Client: The target is a PH domain-containing protein from Bacteroidota.

Target sequence: MFKKLFSSNKSVLSNAEVEAAMTTVDGVKLGESDDMLLYGGFQELNDYLFFEALFVSKKSFKTMDGATIIFKSSKGDLTLPSSIQEFECEYAKPLQRHVAQVSFDIDKSGIKKIQAKSYDSVEFKVKKKVFNLLNVK

Starting minibinder sequence: NEELEEILDEMQELVDELKENPKEFKELKIEEFNDLTKEFMELNKKGGTAKYMQEMFELFKELKKLYPEVLQ

Folding the sequences together gives this model.
Amino acid sequence: MFKKLFSSNKSVLSNAEVEAAMTTVDGVKLGESDDMLLYGGFQELNDYLFFEALFVSKKSFKTMDGATIIFKSSKGDLTLPSSIQEFECEYAKPLQRHVAQVSFDIDKSGIKKIQAKSYDSVEFKVKKKVFNLLNVK
Amino acid sequence: NEELEEILDEMQELVDELKENPKEFKELKIEEFNDLTKEFMELNKKGGTAKYMQEMFELFKELKKLYPEVLQ
């Protein structure tokens, strides 16, 4: 009994509990794994289009060489490069998760594929780390 | 990054001028905004941050409020 009271406390919030604790994000849930939640939306600057990803992760990541997100399907993959080279997570203590908002370059056809949820899984590659998420459709 | 911050400041000034006088030199100011956007995007690849990206998105949203029929 008392032994558990003195144990190091790891992250005890589930992804579902984290989602319940979050306010509404500007985006749609696009993927999930045990380690990571992915939400996304789209933004524009004149003729430039962006996939705006919100990563909510048990594991941190940091890069100075950008990153890639891949929406995988049997009909072909959609590969998006990050819009910037250098970014890292911020730890959100109330969520017990590392959070990063990352912009990716995209075109109109890519937007339609993501909006239609025409993919089976998502792969996020950053430095030596690879996160694999399932579609939440 | 000093260059990106200067570009953002110039773009904010353009938006403020358009808010004050929406029809005065409208086409030229919108063209300048678009040129600054291109310059921002080029520099942002290496020196950018998520914060700069969000500031740009907000500036563009403000411009669209002024000219919803003209901007795409």

Consultant: Every structure and binding verdict here comes from computation rather than experiment.

Client: What does N44V, in the binder's second helix, do?

Consultant: It is predicted to be harmless but no improvement, so the starting design remains the baseline. Asn44 only grazes the target's Ser83 and Ile84, whereas valine rests against Ile84. Other contacts shift, perhaps cancelling out: binder Lys45, for example, gains a salt bridge to target Asp105 but loses its backbone hydrogen bond with Gln85.

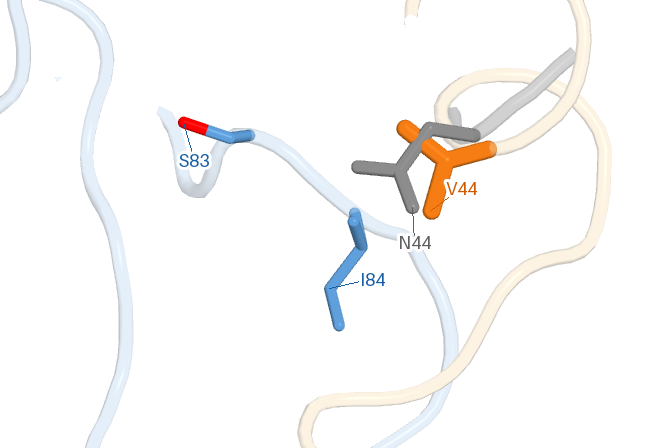
N44V beside target Ser83 and Ile84, with the old side chain gray, the new one orange and target residues blue. In every panel, a dashed line is a polar contact in that particular model; only those that persist from model to model count as bonds in the text.

Client: How about N44D, together with the third-helix substitution A50Y?

Consultant: This variant is a far poorer predicted binder. Binder Ala50 originally sits at the fringe of target Ile84 and Gln101. Tyrosine may be too bulky there, but the variant cannot be placed reliably on the target, and neither substitution can be blamed alone.

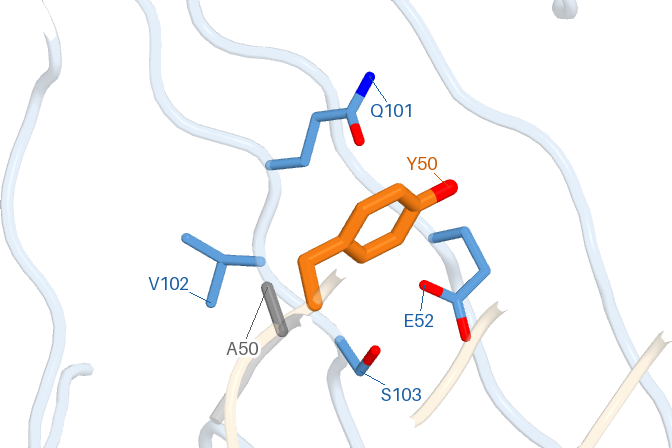
A50Y with target Glu52, Gln101, Val102 and Ser103.

Client: And K61R, further along the third helix?

Consultant: It is inferior by the score. Binder Lys61 makes only glancing contact with target Gln43, and arginine keeps its charge. The variant has no dependable modelled placement, so contacts don't explain the drop.

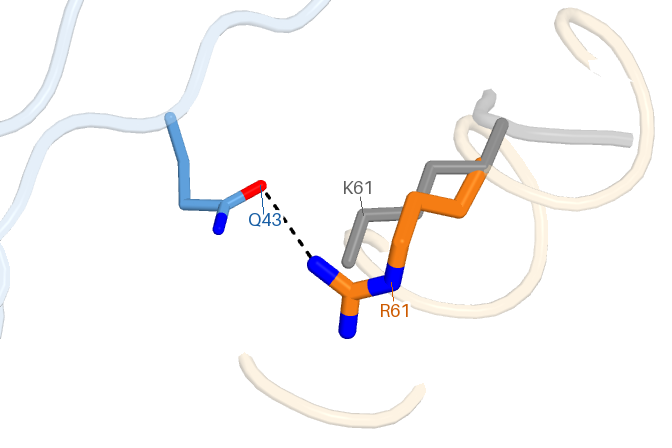
K61R beside target Gln43.

Client: What happens with F60Y and L63Y in that same helix?

Consultant: The pair is predicted to be helpful and becomes the baseline. Like phenylalanine, Tyr60 lies against target Glu44, Leu45 and Asn46, but its hydroxyl adds hydrogen bonding to Asn46, including the backbone. Binder Thr37 also settles against Asn46, while binder Lys45 loses its backbone bond to target Gln85. Position 63 has no consistent target contact before or after, making Tyr60 the likelier contributor, though this variant cannot separate them.

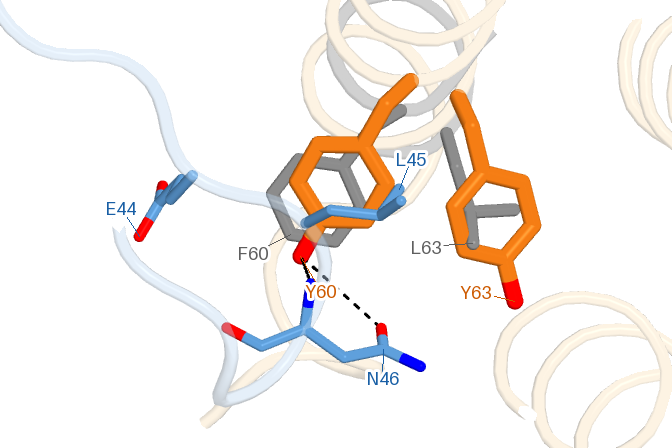
F60Y and L63Y with target Glu44, Leu45 and Asn46.

Client: What about K46R in the second helix, combined with A50F?

Consultant: That is predicted to be very harmful. Arg46 gives up lysine's faint contact with target Gln85. Binder Phe50 reaches target Gln101, but binder Thr37 parts from target Asn46, and binder Gln54 loses its hydrogen bond to target Glu52. A large ring at position 50 may displace its neighbours, although it again comes with another substitution.

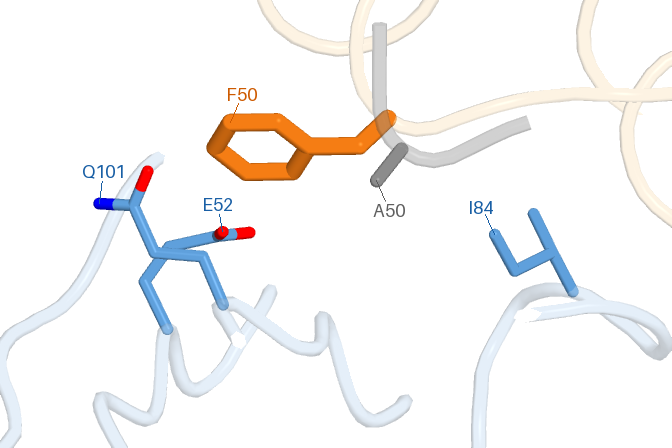
A50F with target Glu52, Ile84 and Gln101.

Client: How does Q54V, in the third helix, fare?

Consultant: It gives a poorer predicted binder. Gln54 hydrogen-bonds to target Glu52, while valine makes no lasting contact. Glutamine's length and amide probably suit that carboxylate, to which a short hydrocarbon cannot donate a bond.

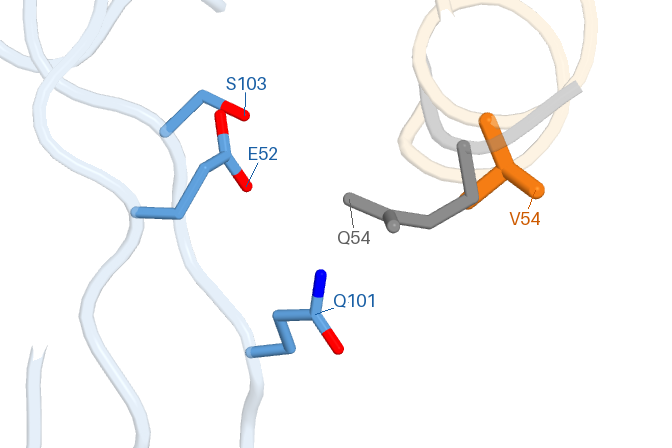
Q54V with target Glu52, Gln101 and Ser103.

Client: Suppose Y60F restores the phenylalanine, leaving binder Tyr63 in place.

Consultant: The variant is inferior by the score. The ring still meets target Leu45 and Asn46, but the hydrogen bonding to Asn46 and the packing against Glu44 disappear, as does binder Thr37's contact with Asn46. Only the hydroxyl has been removed, which supports crediting it for the earlier gain.

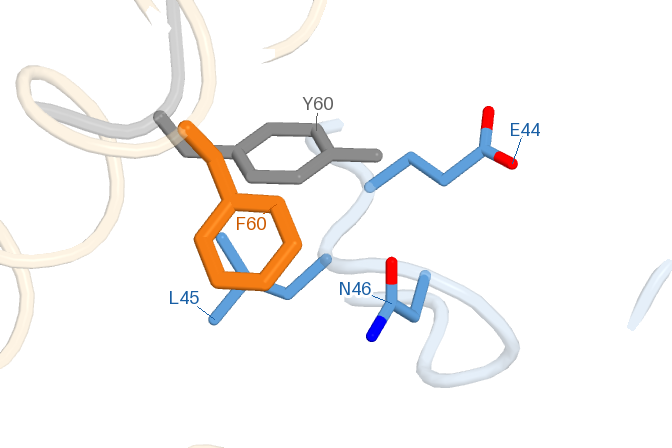
Y60F beside target Glu44, Leu45 and Asn46.

Client: What do M53S and F57L, both in the third helix, do together?

Consultant: The pair is far inferior by the score. In the baseline, Met53 lies against target Phe50 and Ile84, and Phe57 against target Gln43, Phe50 and Glu52. Shrinking both probably strips hydrophobic cover from target Phe50, but the variant has no trustworthy placement to confirm this.

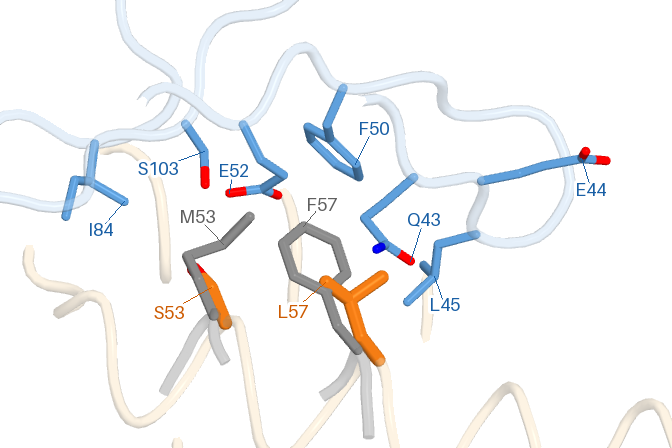
M53S and F57L with target residues including Gln43, Phe50, Glu52 and Ile84.

Client: And E2P, at the start of the first helix, with Y60F?

Consultant: This is predicted to be harmful, so the baseline still carries only F60Y and L63Y. Binder position 2 has no regular target partner as glutamate or proline. The contacts lost, including the hydrogen bonding to target Asn46, match those lost with Y60F alone, so the missing hydroxyl is probably explanation enough.

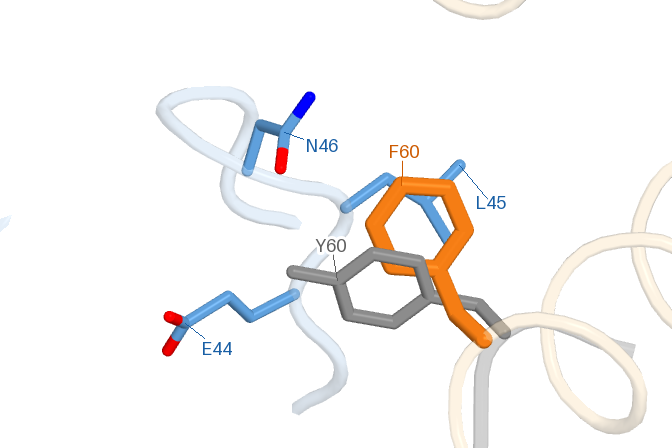
Y60F, in the variant carrying E2P, with target Glu44, Leu45 and Asn46.

Client: What does F33W do in the second helix?

Consultant: It yields a better predicted binder and is carried forward. Phe33 has no stable contact with the target, whereas tryptophan hydrogen-bonds to target Asn46. The indole keeps the position aromatic while adding an NH donor, which plausibly accounts for the gain, even though binder Tyr60 loses its bond to the Asn46 backbone.

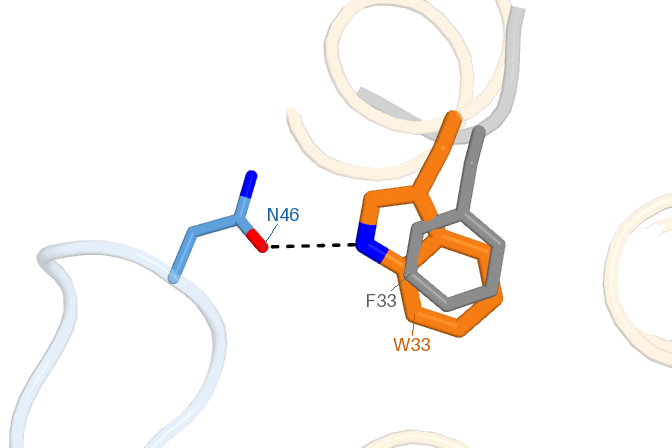
F33W beside target Asn46.

Client: What about L4I in the first helix?

Consultant: It is predicted to be harmless, and the baseline stays. Neither leucine nor its isomer engages the target consistently from there.

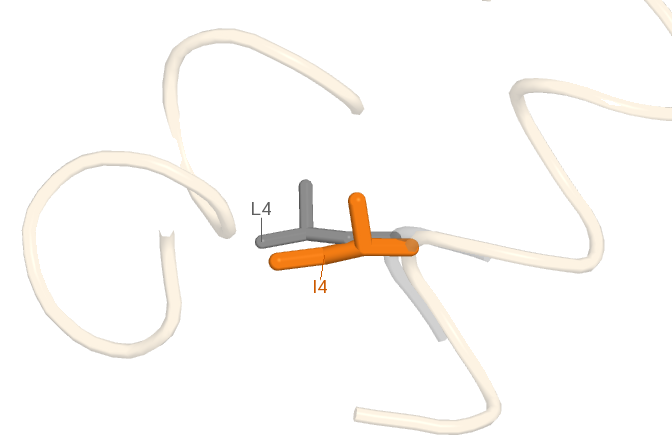
L4I, with no target residue near enough to draw.

Client: How about Q54S with Y60T?

Consultant: The result is a much poorer predicted binder. Ser54 loses the hydrogen bond to target Glu52, and Thr60 keeps target Leu45 but lets go of Glu44 and Asn46. Binder Phe57 gains contact with Leu45 as binder Phe40 loses it. Both new side chains have hydroxyls, but apparently lack the reach to use them.

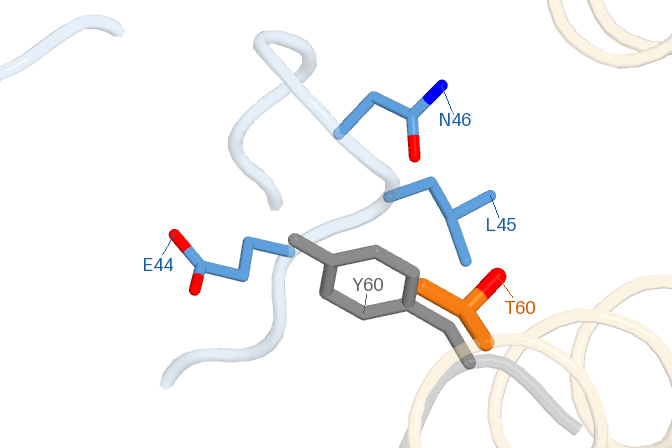
Y60T with target Glu44, Leu45 and Asn46.

Client: And K45I in the second helix, with M53Q?

Consultant: Together they are predicted to be strongly harmful. Ile45 trades lysine's bond to the backbone of target Ser82 for packing against Ile84 and Gln85 and a backbone bond with Gln85. Gln53, however, only skims target Phe50 and Ile84, where methionine packs. A polar amide on that greasy patch is a plausible cause, though it is not isolated.

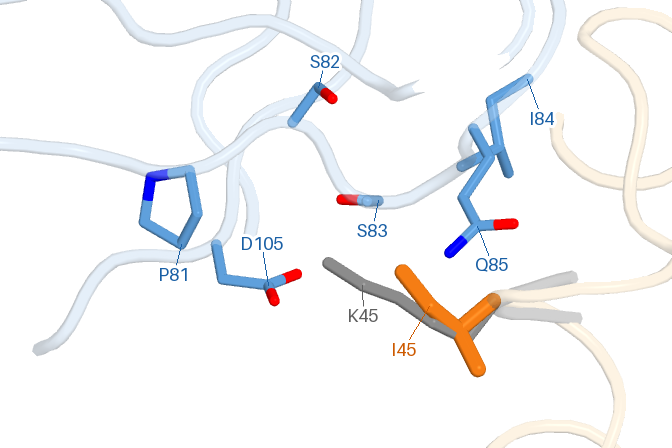
K45I with target Pro81 through Gln85 and Asp105.

Client: What comes of T37I in the second helix, with Y60R?

Consultant: The variant is far inferior by the score. Arg60 forms a salt bridge and a backbone hydrogen bond with target Glu44 but leaves Asn46, and Ile37 loses target Tyr48. Binder Trp33 and Phe40 also lose their respective contacts with target Asn46 and Leu45. The new charge pair seemingly cannot repay those losses.

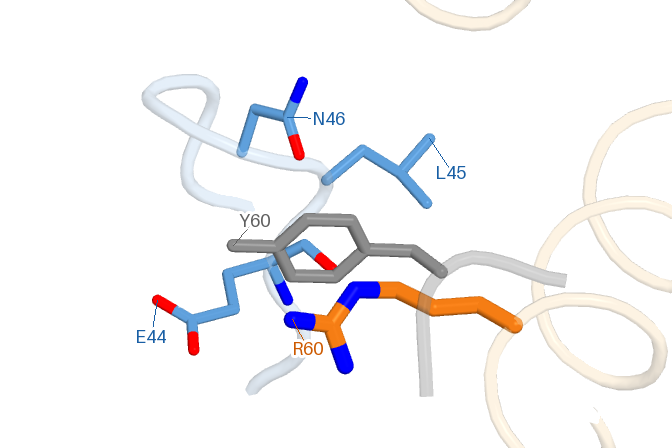
Y60R with target Glu44, Leu45 and Asn46.

Client: What about M56A in the third helix?

Consultant: It is superior by the score and joins the baseline. Met56 presses against target Leu45, which alanine hardly reaches, so the contacts don't explain the gain. Relief of crowding is one possibility.

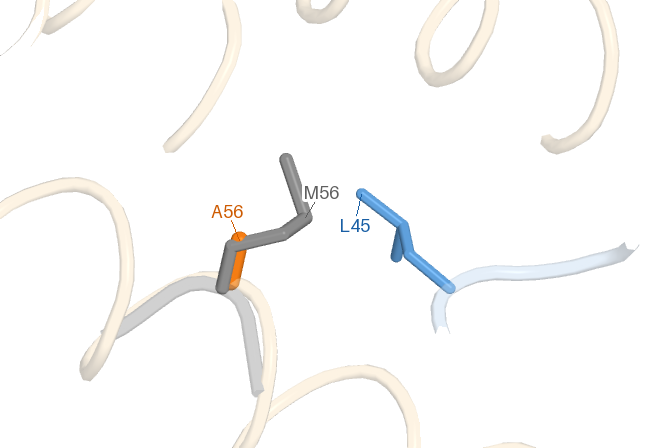
M56A beside target Leu45.

Client: And G48D, in the loop between the second and third helices?

Consultant: It makes a far poorer predicted binder. Gly48 brushes target Ile84 and Glu86; aspartate brushes only Glu86, and the baseline's backbone bond between binder Lys45 and target Gln85 is lost. Repulsion from Glu86 or the loss of glycine's backbone freedom could be responsible.

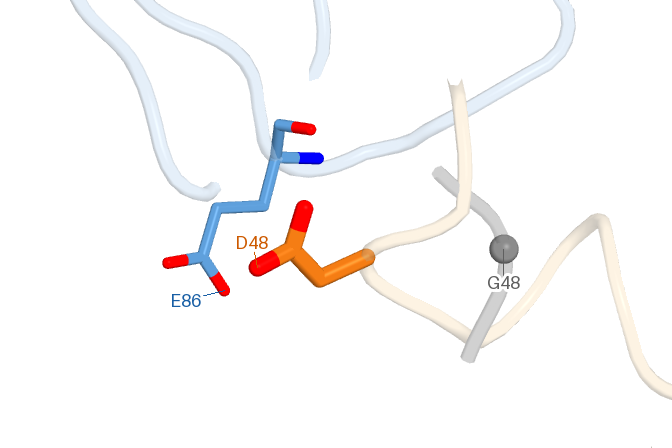
G48D near target Glu86, with the old binder laid onto the new pose.

Client: How does F57I fare?

Consultant: It is predicted to be harmless, with no gain to carry forward. Isoleucine keeps contact with target Gln43 and Phe50 but not Glu52. Binder Met41 gains target Leu45, while binder Met53 loses target Ile84. Hydrophobic packing seems to matter more here than aromaticity.

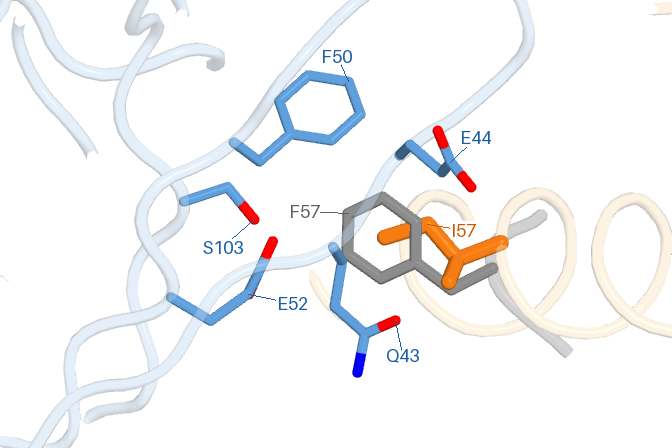
F57I with target Gln43, Glu44, Phe50, Glu52 and Ser103.

Client: Which design is best overall?

Consultant: The one carrying F33W, M56A, F60Y and L63Y. It is a far better predicted binder than the start, with a confidently modelled interface.

Final sequence: NEELEEILDEMQELVDELKENPKEFKELKIEEWNDLTKEFMELNKKGGTAKYMQEAFELYKEYKKLYPEVLQ

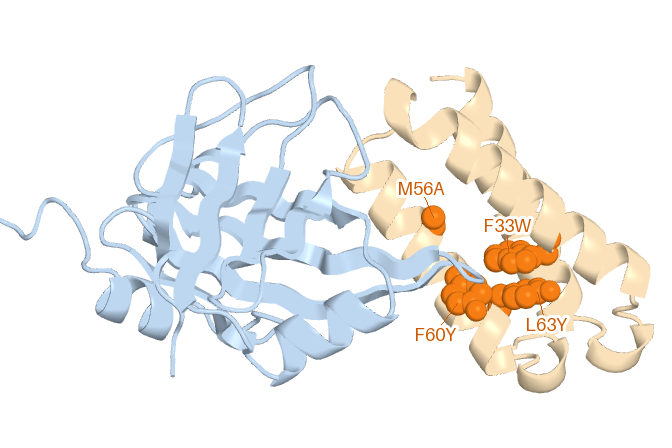
The final complex, with the target pale blue, the binder pale orange and the side chains changed from the start as orange spheres.

Client: So what does this target want from a binder?

Consultant: The predictions favor hydrophobic cover bordered by polar contacts, supplied by the second and third helices. Binder Thr37, Phe40, Met41, Met53 and Phe57 cover target Leu45, Tyr48, Phe50 and Ile84, with isoleucine acceptable at 57 and alanine preferred to methionine at 56. Around target Asn46, the predictions favor aromatics that can donate hydrogen bonds, binder Trp33 and Tyr60, alongside binder Asn34. Binder Gln54 offers an amide to target Glu52, Lys64 a positive charge to target Glu44, and Lys45 a backbone bond to target Gln85.

The predictions disfavor removing the hydroxyl of binder Tyr60, shortening Gln54, and placing aspartate at 48 or arginine at 61. Large rings at 50 and polar residues at 53 also look risky, though that evidence comes only from paired substitutions.